A minibinder for the bacterial CysO-cysteine peptidase

Our starting design is a 66-residue minibinder that rests its strands and a helix against a helix of the target, CysO-cysteine peptidase, while its loops reach the surrounding surface.

Target sequence: MLTMKKADYEKILAHAKENLPEEACGLIAGTKDGDKKIIEKVYLLENVDHTNEHFSMNPKEQLAAVKDMRANKLVPLGNWHSHPESPSRPSEEDKRLAYDPTVNYLILSLMDMDQPVLKAFDIDKEKNVTIEELVIQ

Starting binder: MKKYLYKGERAEAIFTEEEYKKILKDFGVDEDDYIIFDYLDPNKKENYLAIPDEDGNPYPSAFKEI

Computed backbone of the complex, before any changes:
């Protein structure tokens, strides 16, 4: 189970909307207690691919986020990205590039701007996809 | 001249040795503090050096000399 503060969700949503029609992306970090994962901080990064269909994060921004995680004693919990025109589900490329089965992959769909959909996914080494419970509070 | 391949979450770059050493200094880590892991490479045959957290677990930010 993953928890996210409503304020952090709103940051992700705003960043994703500001980057339309491109995919937006970033990182999530926090704490773990068994199966519970608490997102304490979200990071909003540049998509250096500048496309609506795939993303790559700016490496120097990612290093700065990792430094911030260390300074705040936060554990990396995964990444997030947006789908401007498709549902919240991993693409074949998202699955192929999901190398870490211990983290969550969050996808925000903006295909309906009035009804954004954020889901968290587990992707294992065999590329099986399951939905992780996400609670925004 | 030495170059370092950076591998992170959906992120990749080639850094010069000067850039790499500046990153290490900026993080306040020694190369002996790095941990070896393969989760960014499904092959498990390549040794990347990752920046550890306080518990010795890797951040998703790893380097390899090329």
């Amino acid at each position: 189970m993953l928890t996210m503060k409503k304020a952090d969700y709103e940051k992700i949503l705003a960043h994703a909307k500001e980057n339309l029609p491109e995919e937006a992306c970033g990182l999530i970090a926090g704490t773990k207690d068994g199966d519970k994962k608490i997102i304490e901080k979200v990071y909003l990064l540049e998509n250096v691919d500048h496309t609506n269909e795939h993303f790559s994060m700016n490496p120097k921004e990612q290093l700065a986020a990792v430094k911030d995680m260390r300074a705040n004693k936060l554990v990396p919990l995964g990444n997030w990205h947006s789908h401007p025109e498709s549902p919240s589900r991993p693409s074949e490329e998202d699955k192929r590039l999901a190398y870490d089965p211990t983290v969550n992959y969050l996808i925000l769909s903006l295909m309906d701007m009035d009804q954004p959909v954020l889901k968290a996914f587990d992707i294992d080494k065999e590329k099986n996809v399951t939905i992780e419970e996400l609670v925004i509070q | 001249m030495k170059k370092y391949l950076y591998k992170g979450e959906r992120a990749e770059a080639i850094f010069t040795e000067e850039e790499y050493k500046k990153i290490l200094k900026d993080f306040g880590v020694d190369e002996d503090d790095y941990i070896i892991f393969d989760y960014l490479d499904p092959n498990k045959k390549e040794n990347y050096l990752a920046i550890p957290d306080e518990d010795g677990n890797p951040y998703p930010s790893a380097f390899k000399e090329i």

All structures and binding effects here are computed predictions, not laboratory measurements.

Binder residues Y6, F15, I23, F27 and F63 gather around L63 on that target helix, and binder Y59 lies against target V66, M69, R70 and P76. From a binder loop, R10 reaches the target's acidic E93 and D94. Each design makes one swap in the binder and is compared with the reference, the best design so far.

Is P58Y, in a loop, a gain or a loss for binding? The prediction is a wash. Proline only grazes target P76, and tyrosine finds no lasting contact. A salt bridge appears between binder E19 and target K60, to no evident benefit, so proline stays.

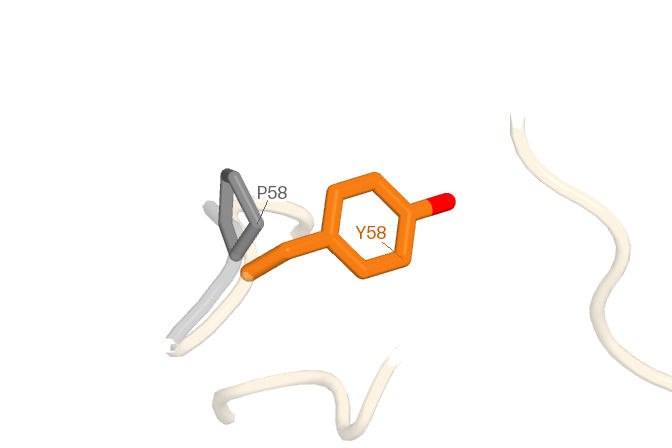
P58Y, with the old side chain gray and the new one orange; target residues, blue in these close-ups, are too distant to appear here. Only one of the repeated predictions is pictured each time, with dashes for its possible hydrogen bonds; the text goes by what most predictions agree on, which may be fewer bonds.

Is the loop swap R10S predicted to improve on the reference? No, it is a step backward. Serine keeps the contact with target F55 and the backbone pairing with target M57. It loses arginine's hydrogen bond to the target F55 backbone, its packing against L97 and its salt bridges to E93 and D94, so reach and charge probably matter.

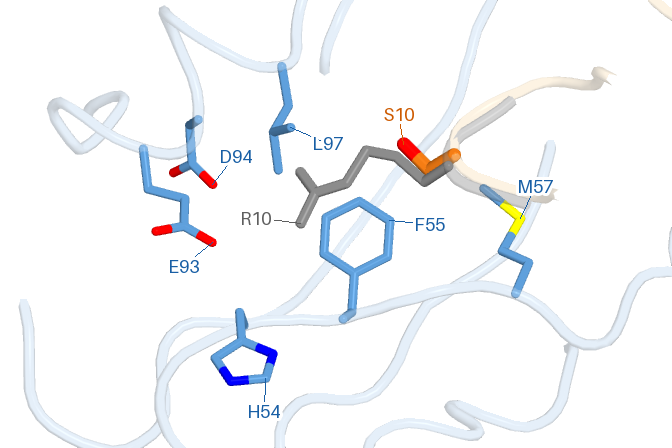
R10S beside target F55, M57, E93, D94 and L97.

How does binding shift, if at all, with F63Y in the fifth strand? It is predicted to shift downward. Phenylalanine rests against target L63, whereas tyrosine hardly meets it. Accommodating the polar hydroxyl may pull the ring off this hydrophobic patch.

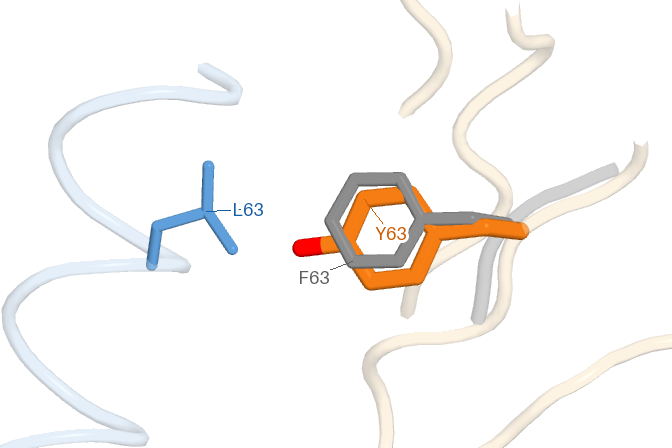
F63Y beside target L63.

Is the loop swap E9Y likely to gain or lose affinity? Neither, as predicted affinity holds. Tyrosine still meets target L27 and Q62, but trades a hydrogen bond to target N79 for one to D100, and adds packing against target D100 and V103. The exchange seems even, and glutamate stays.

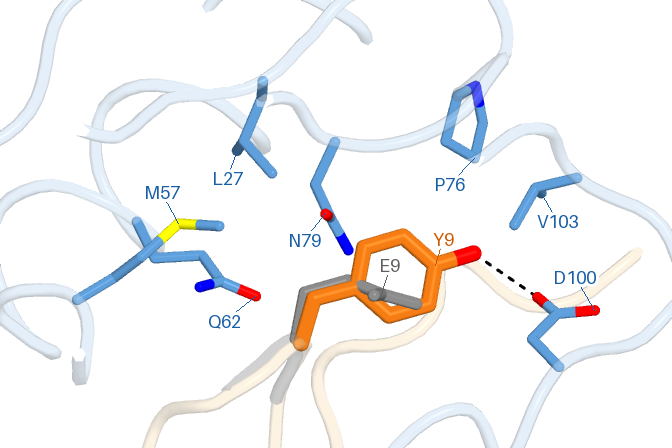
E9Y among target L27, Q62, N79, D100 and V103.

Would A11V, in the second strand, bind better or worse than the reference? Far worse, by prediction. Alanine sits against target M57, but the valine design cannot be placed reliably on the target. A branched side chain may be too bulky here, though without a trustworthy structure that is conjecture.

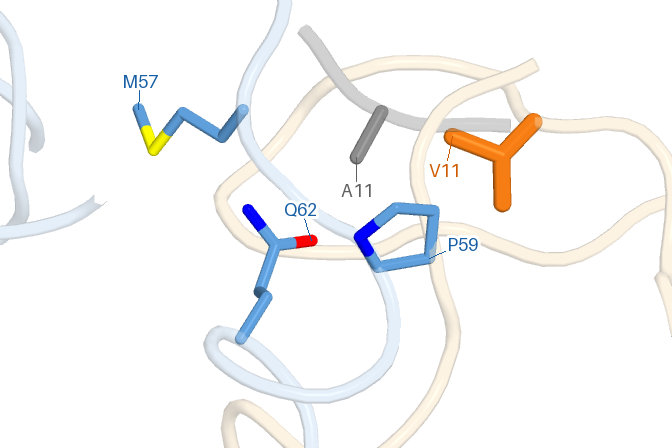
A11V laid onto the earlier design's pose, with target M57, P59 and Q62.

What is your verdict on Y6T in the first strand: tighter, looser or the same? Much looser, as modelled. Tyrosine covers target P59 and L63 and hydrogen-bonds to Q62. Threonine, presumably too short, keeps none of this, and binder F27 also loses touch with target L63.

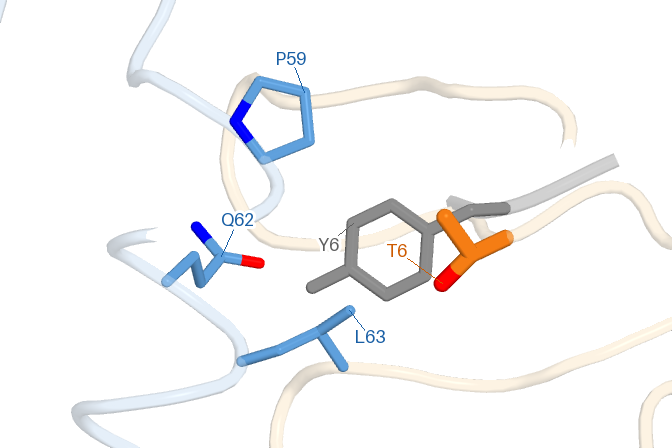
Y6T beside target P59, Q62 and L63.

Is Y6Q a gain or a loss? A predicted loss. Glutamine reaches target L63 but lacks tyrosine's contacts with P59 and Q62, and binder P52 loses its hydrogen bond to target R70. A flexible polar chain seems to replace only part of the ring's surface.

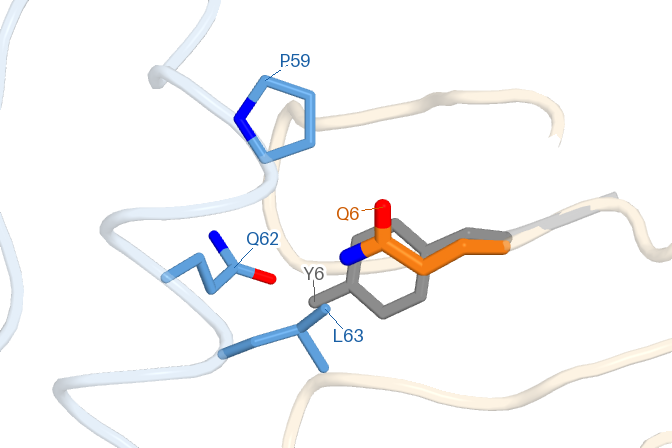
Y6Q beside target P59, Q62 and L63.

Should we expect I23M, in the first helix, to be an improvement? No, the computed result is a setback. Both side chains lie against target L63, while target K60 loses its contact with binder F15 and pairs with binder E19. Isoleucine's stiffer shape may support the cluster better, but the contacts do not settle it.

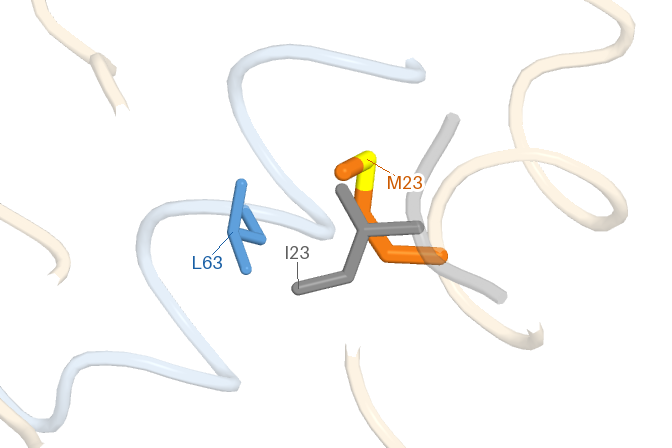
I23M beside target L63.

Which way does binding move with the loop swap E54Q? In the prediction it stays about level. Glutamine leans on target K73 just as glutamate does, suggesting that the charge adds little in this design. Glutamate remains.

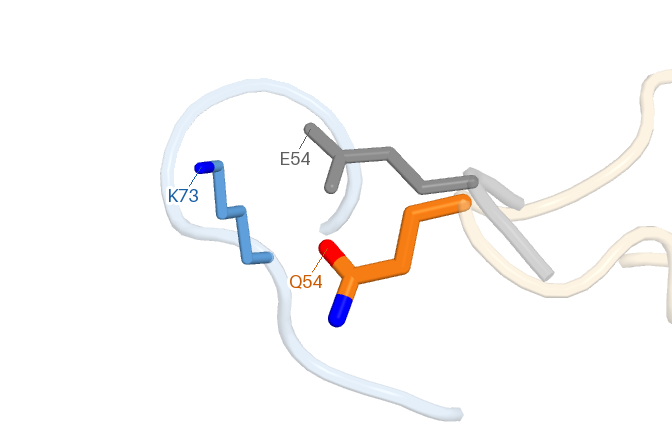
E54Q beside target K73.

Would you expect D26Q, in the first helix, to gain or lose affinity? It is predicted to lose a great deal. Aspartate only brushes target K67, and the glutamine design has no dependable placement. Losing a negative charge near that lysine may matter, but so light a contact does not explain so large a drop.

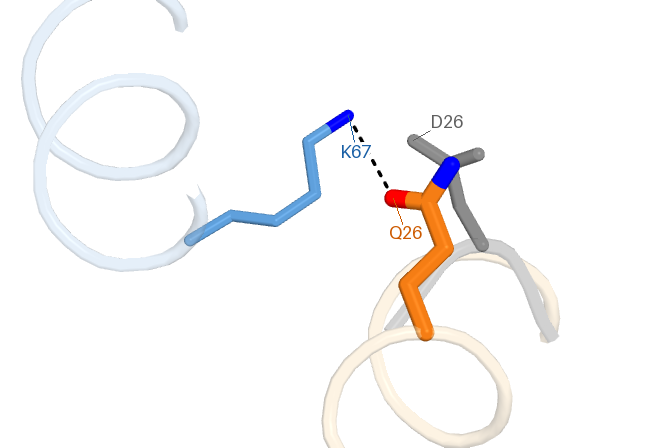
D26Q beside target K67.

Does F27Y, next along that helix, bind better or worse? Far worse, as computed. Phenylalanine spans target L63, V66, K67 and R70. Tyrosine hydrogen-bonds to the target backbone at L63 and K67, but stops packing against L63 and R70, and binder Y59 loses its hydrogen bond to target L74. The new polar bonds apparently cannot repay the disturbed fit.

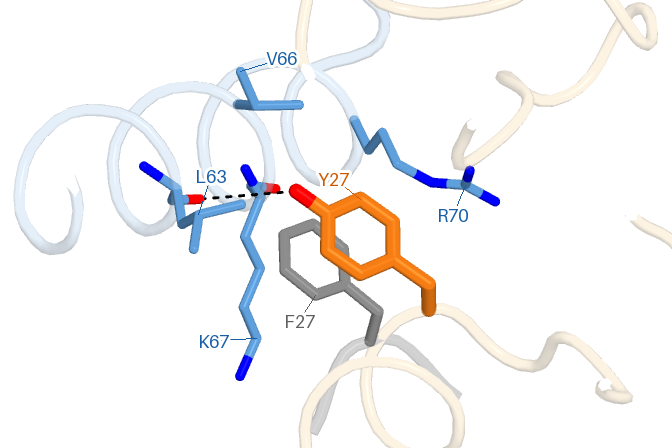
F27Y against target L63, V66, K67 and R70.

Tighter, looser or the same with the loop swap V29L? Tighter, the prediction says. Valine and leucine both merely skim target R70, so the contacts offer no clear explanation, though the longer leucine may fill this edge better. V29L is carried forward in the new reference.

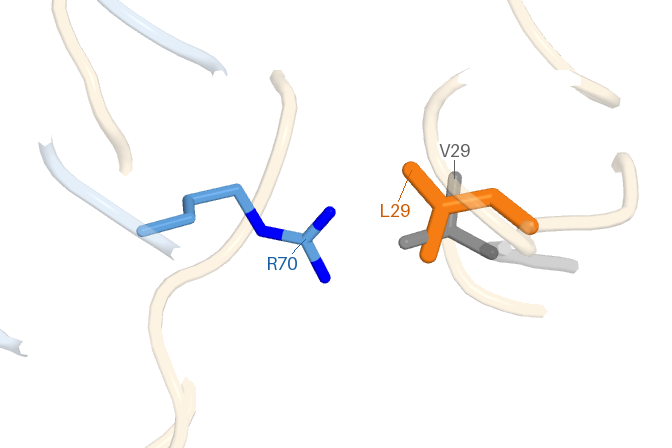
V29L beside target R70.

Would you call F27E a gain or a loss? It is modelled as a loss. Glutamate keeps the contact with target K67 but gives up L63, V66 and R70. Despite the positive charges nearby, this site seems to prefer a broad nonpolar face.

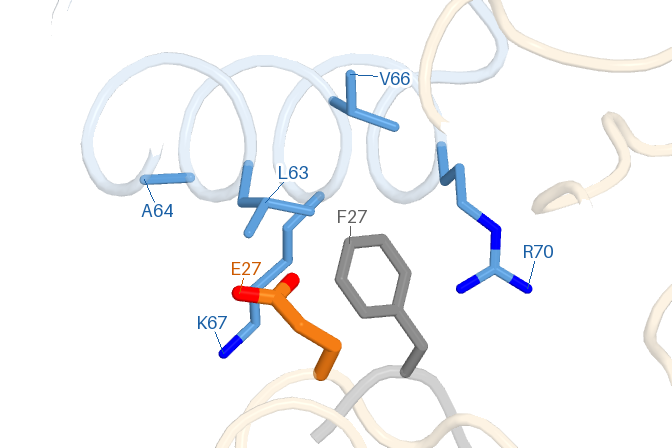
F27E against target L63, V66, K67 and R70.

Does R10M improve on the reference? No, predicted binding falls. Methionine preserves the packing against target F55 and L97 and the backbone pairing with M57. It cannot make arginine's salt bridges or its hydrogen bond to the target F55 backbone, which suggests that length alone is insufficient.

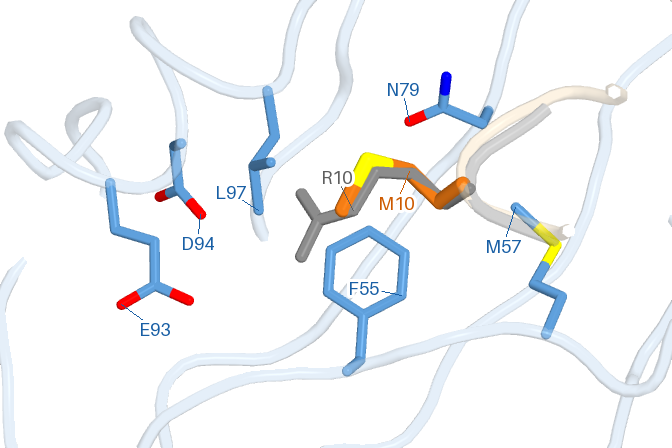
R10M among target F55, M57, E93, D94 and L97.

Does binding shift with E9S? Not appreciably, by prediction. Serine gives up packing against target L27 and N79, yet keeps the hydrogen bond to N79 and the backbone bond to Q62. That packing appears dispensable, but with nothing gained the reference stands.

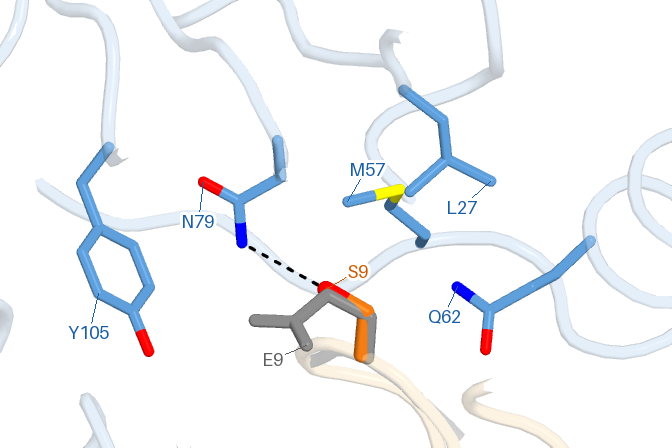
E9S near target L27, Q62 and N79.

Is affinity likely to rise or fall with R10P? It is expected to fall sharply. Proline still meets target F55 and M57 but loses E93, D94 and L97, and neighbouring binder E9 no longer packs against target L27 or N79. Besides removing the charge, the rigid ring probably distorts the loop.

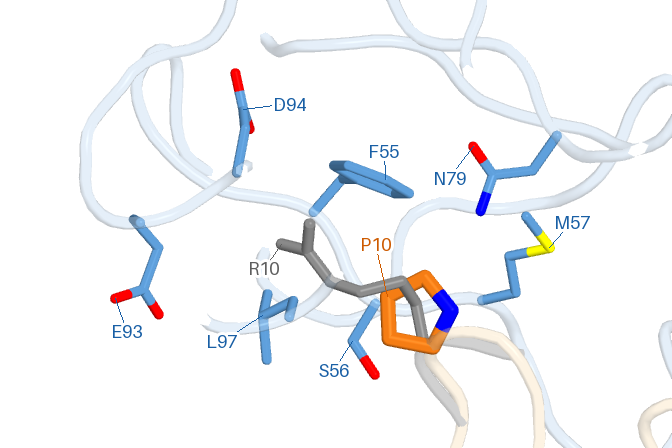
R10P among target F55, M57, E93, D94 and L97.

Would the loop swap L40E bind better or worse? About the same, as modelled. Either side chain makes only glancing contact with target Y99, which may explain the indifference. Binder R10 loses its salt bridge to target E93 without evident cost, and leucine stays.

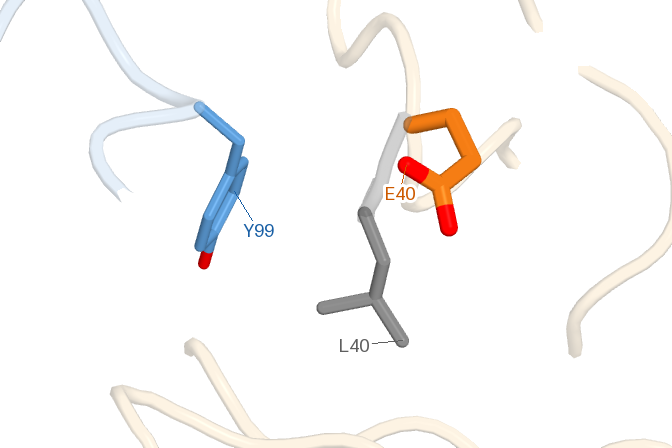
L40E beside target Y99.

And your verdict on the loop swap Y34L: tighter, looser or unchanged? Predicted binding is tighter. Neither residue holds a contact with the target, so the effect is probably indirect. Binder L29 now settles against target R70 and binder Y39 against target D100, while binder F15 and I51 let go of target K60 and R70, respectively. Y34L joins V29L in the reference.

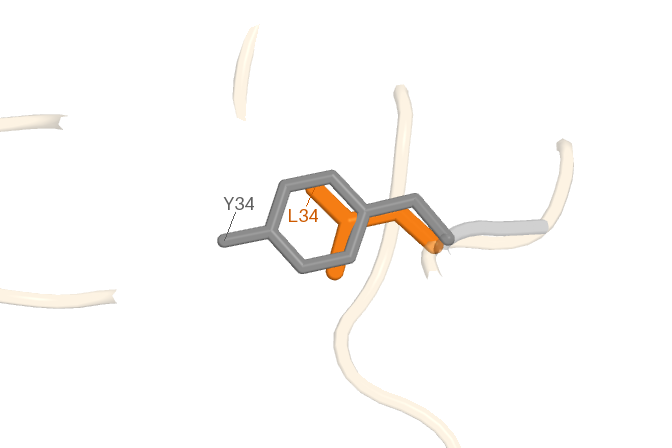
Y34L, with no target residue near enough to draw.

Is A11S a gain or a loss? Seemingly neither, in the prediction. Serine keeps alanine's contact with target M57 and adds a hydrogen bond to its backbone, but binder Y6 loses its bond to target Q62, and binder E9 comes close to the like-charged target D100. These changes may cancel, and alanine stays.

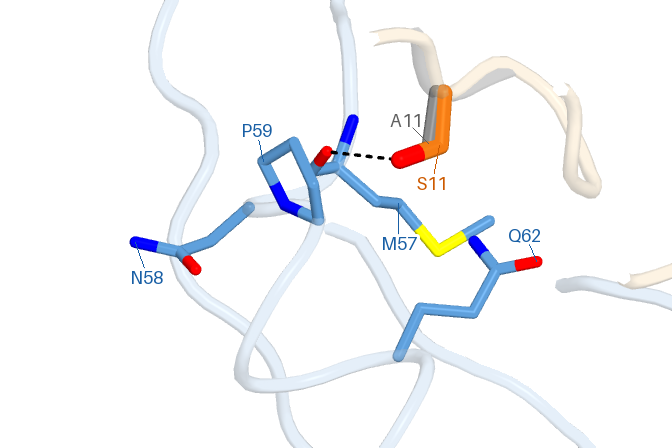
A11S beside target M57, N58, P59 and Q62.

The best design overall is V29L/Y34L, which has a confidently modelled interface and is predicted to bind far better than the start.

Final binder: MKKYLYKGERAEAIFTEEEYKKILKDFGLDEDDLIIFDYLDPNKKENYLAIPDEDGNPYPSAFKEI

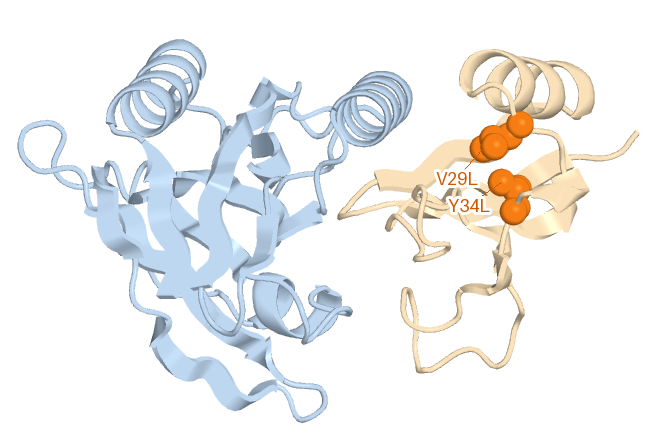
The final complex, with the target pale blue, the binder pale orange and the swapped side chains L29 and L34 as orange spheres.

So what does this target want? Along its helix from P59 to R70, the predictions favor closely fitted, largely nonpolar side chains: tyrosine at binder position 6, isoleucine at 23, and phenylalanine at 27 and 63. Binder Y59 also covers this region, though it goes untested. They favor arginine at binder position 10, which combines packing, hydrogen bonding and a charge suited to target E93 and D94. They also prefer a small residue at 11 and aspartate at 26, which forms a salt bridge with target K67 in the final design. Leucines at binder positions 29 and 34 help, perhaps by adjusting the fit around target R70.

Binder positions 9, 40, 54 and 58 tolerate the swaps tried, without benefit. The predictions argue against removing the ring at 6 or 27, adding a hydroxyl at 27 or 63, placing valine at 11, methionine at 23 or glutamine at 26, and replacing R10 with an uncharged residue, above all proline.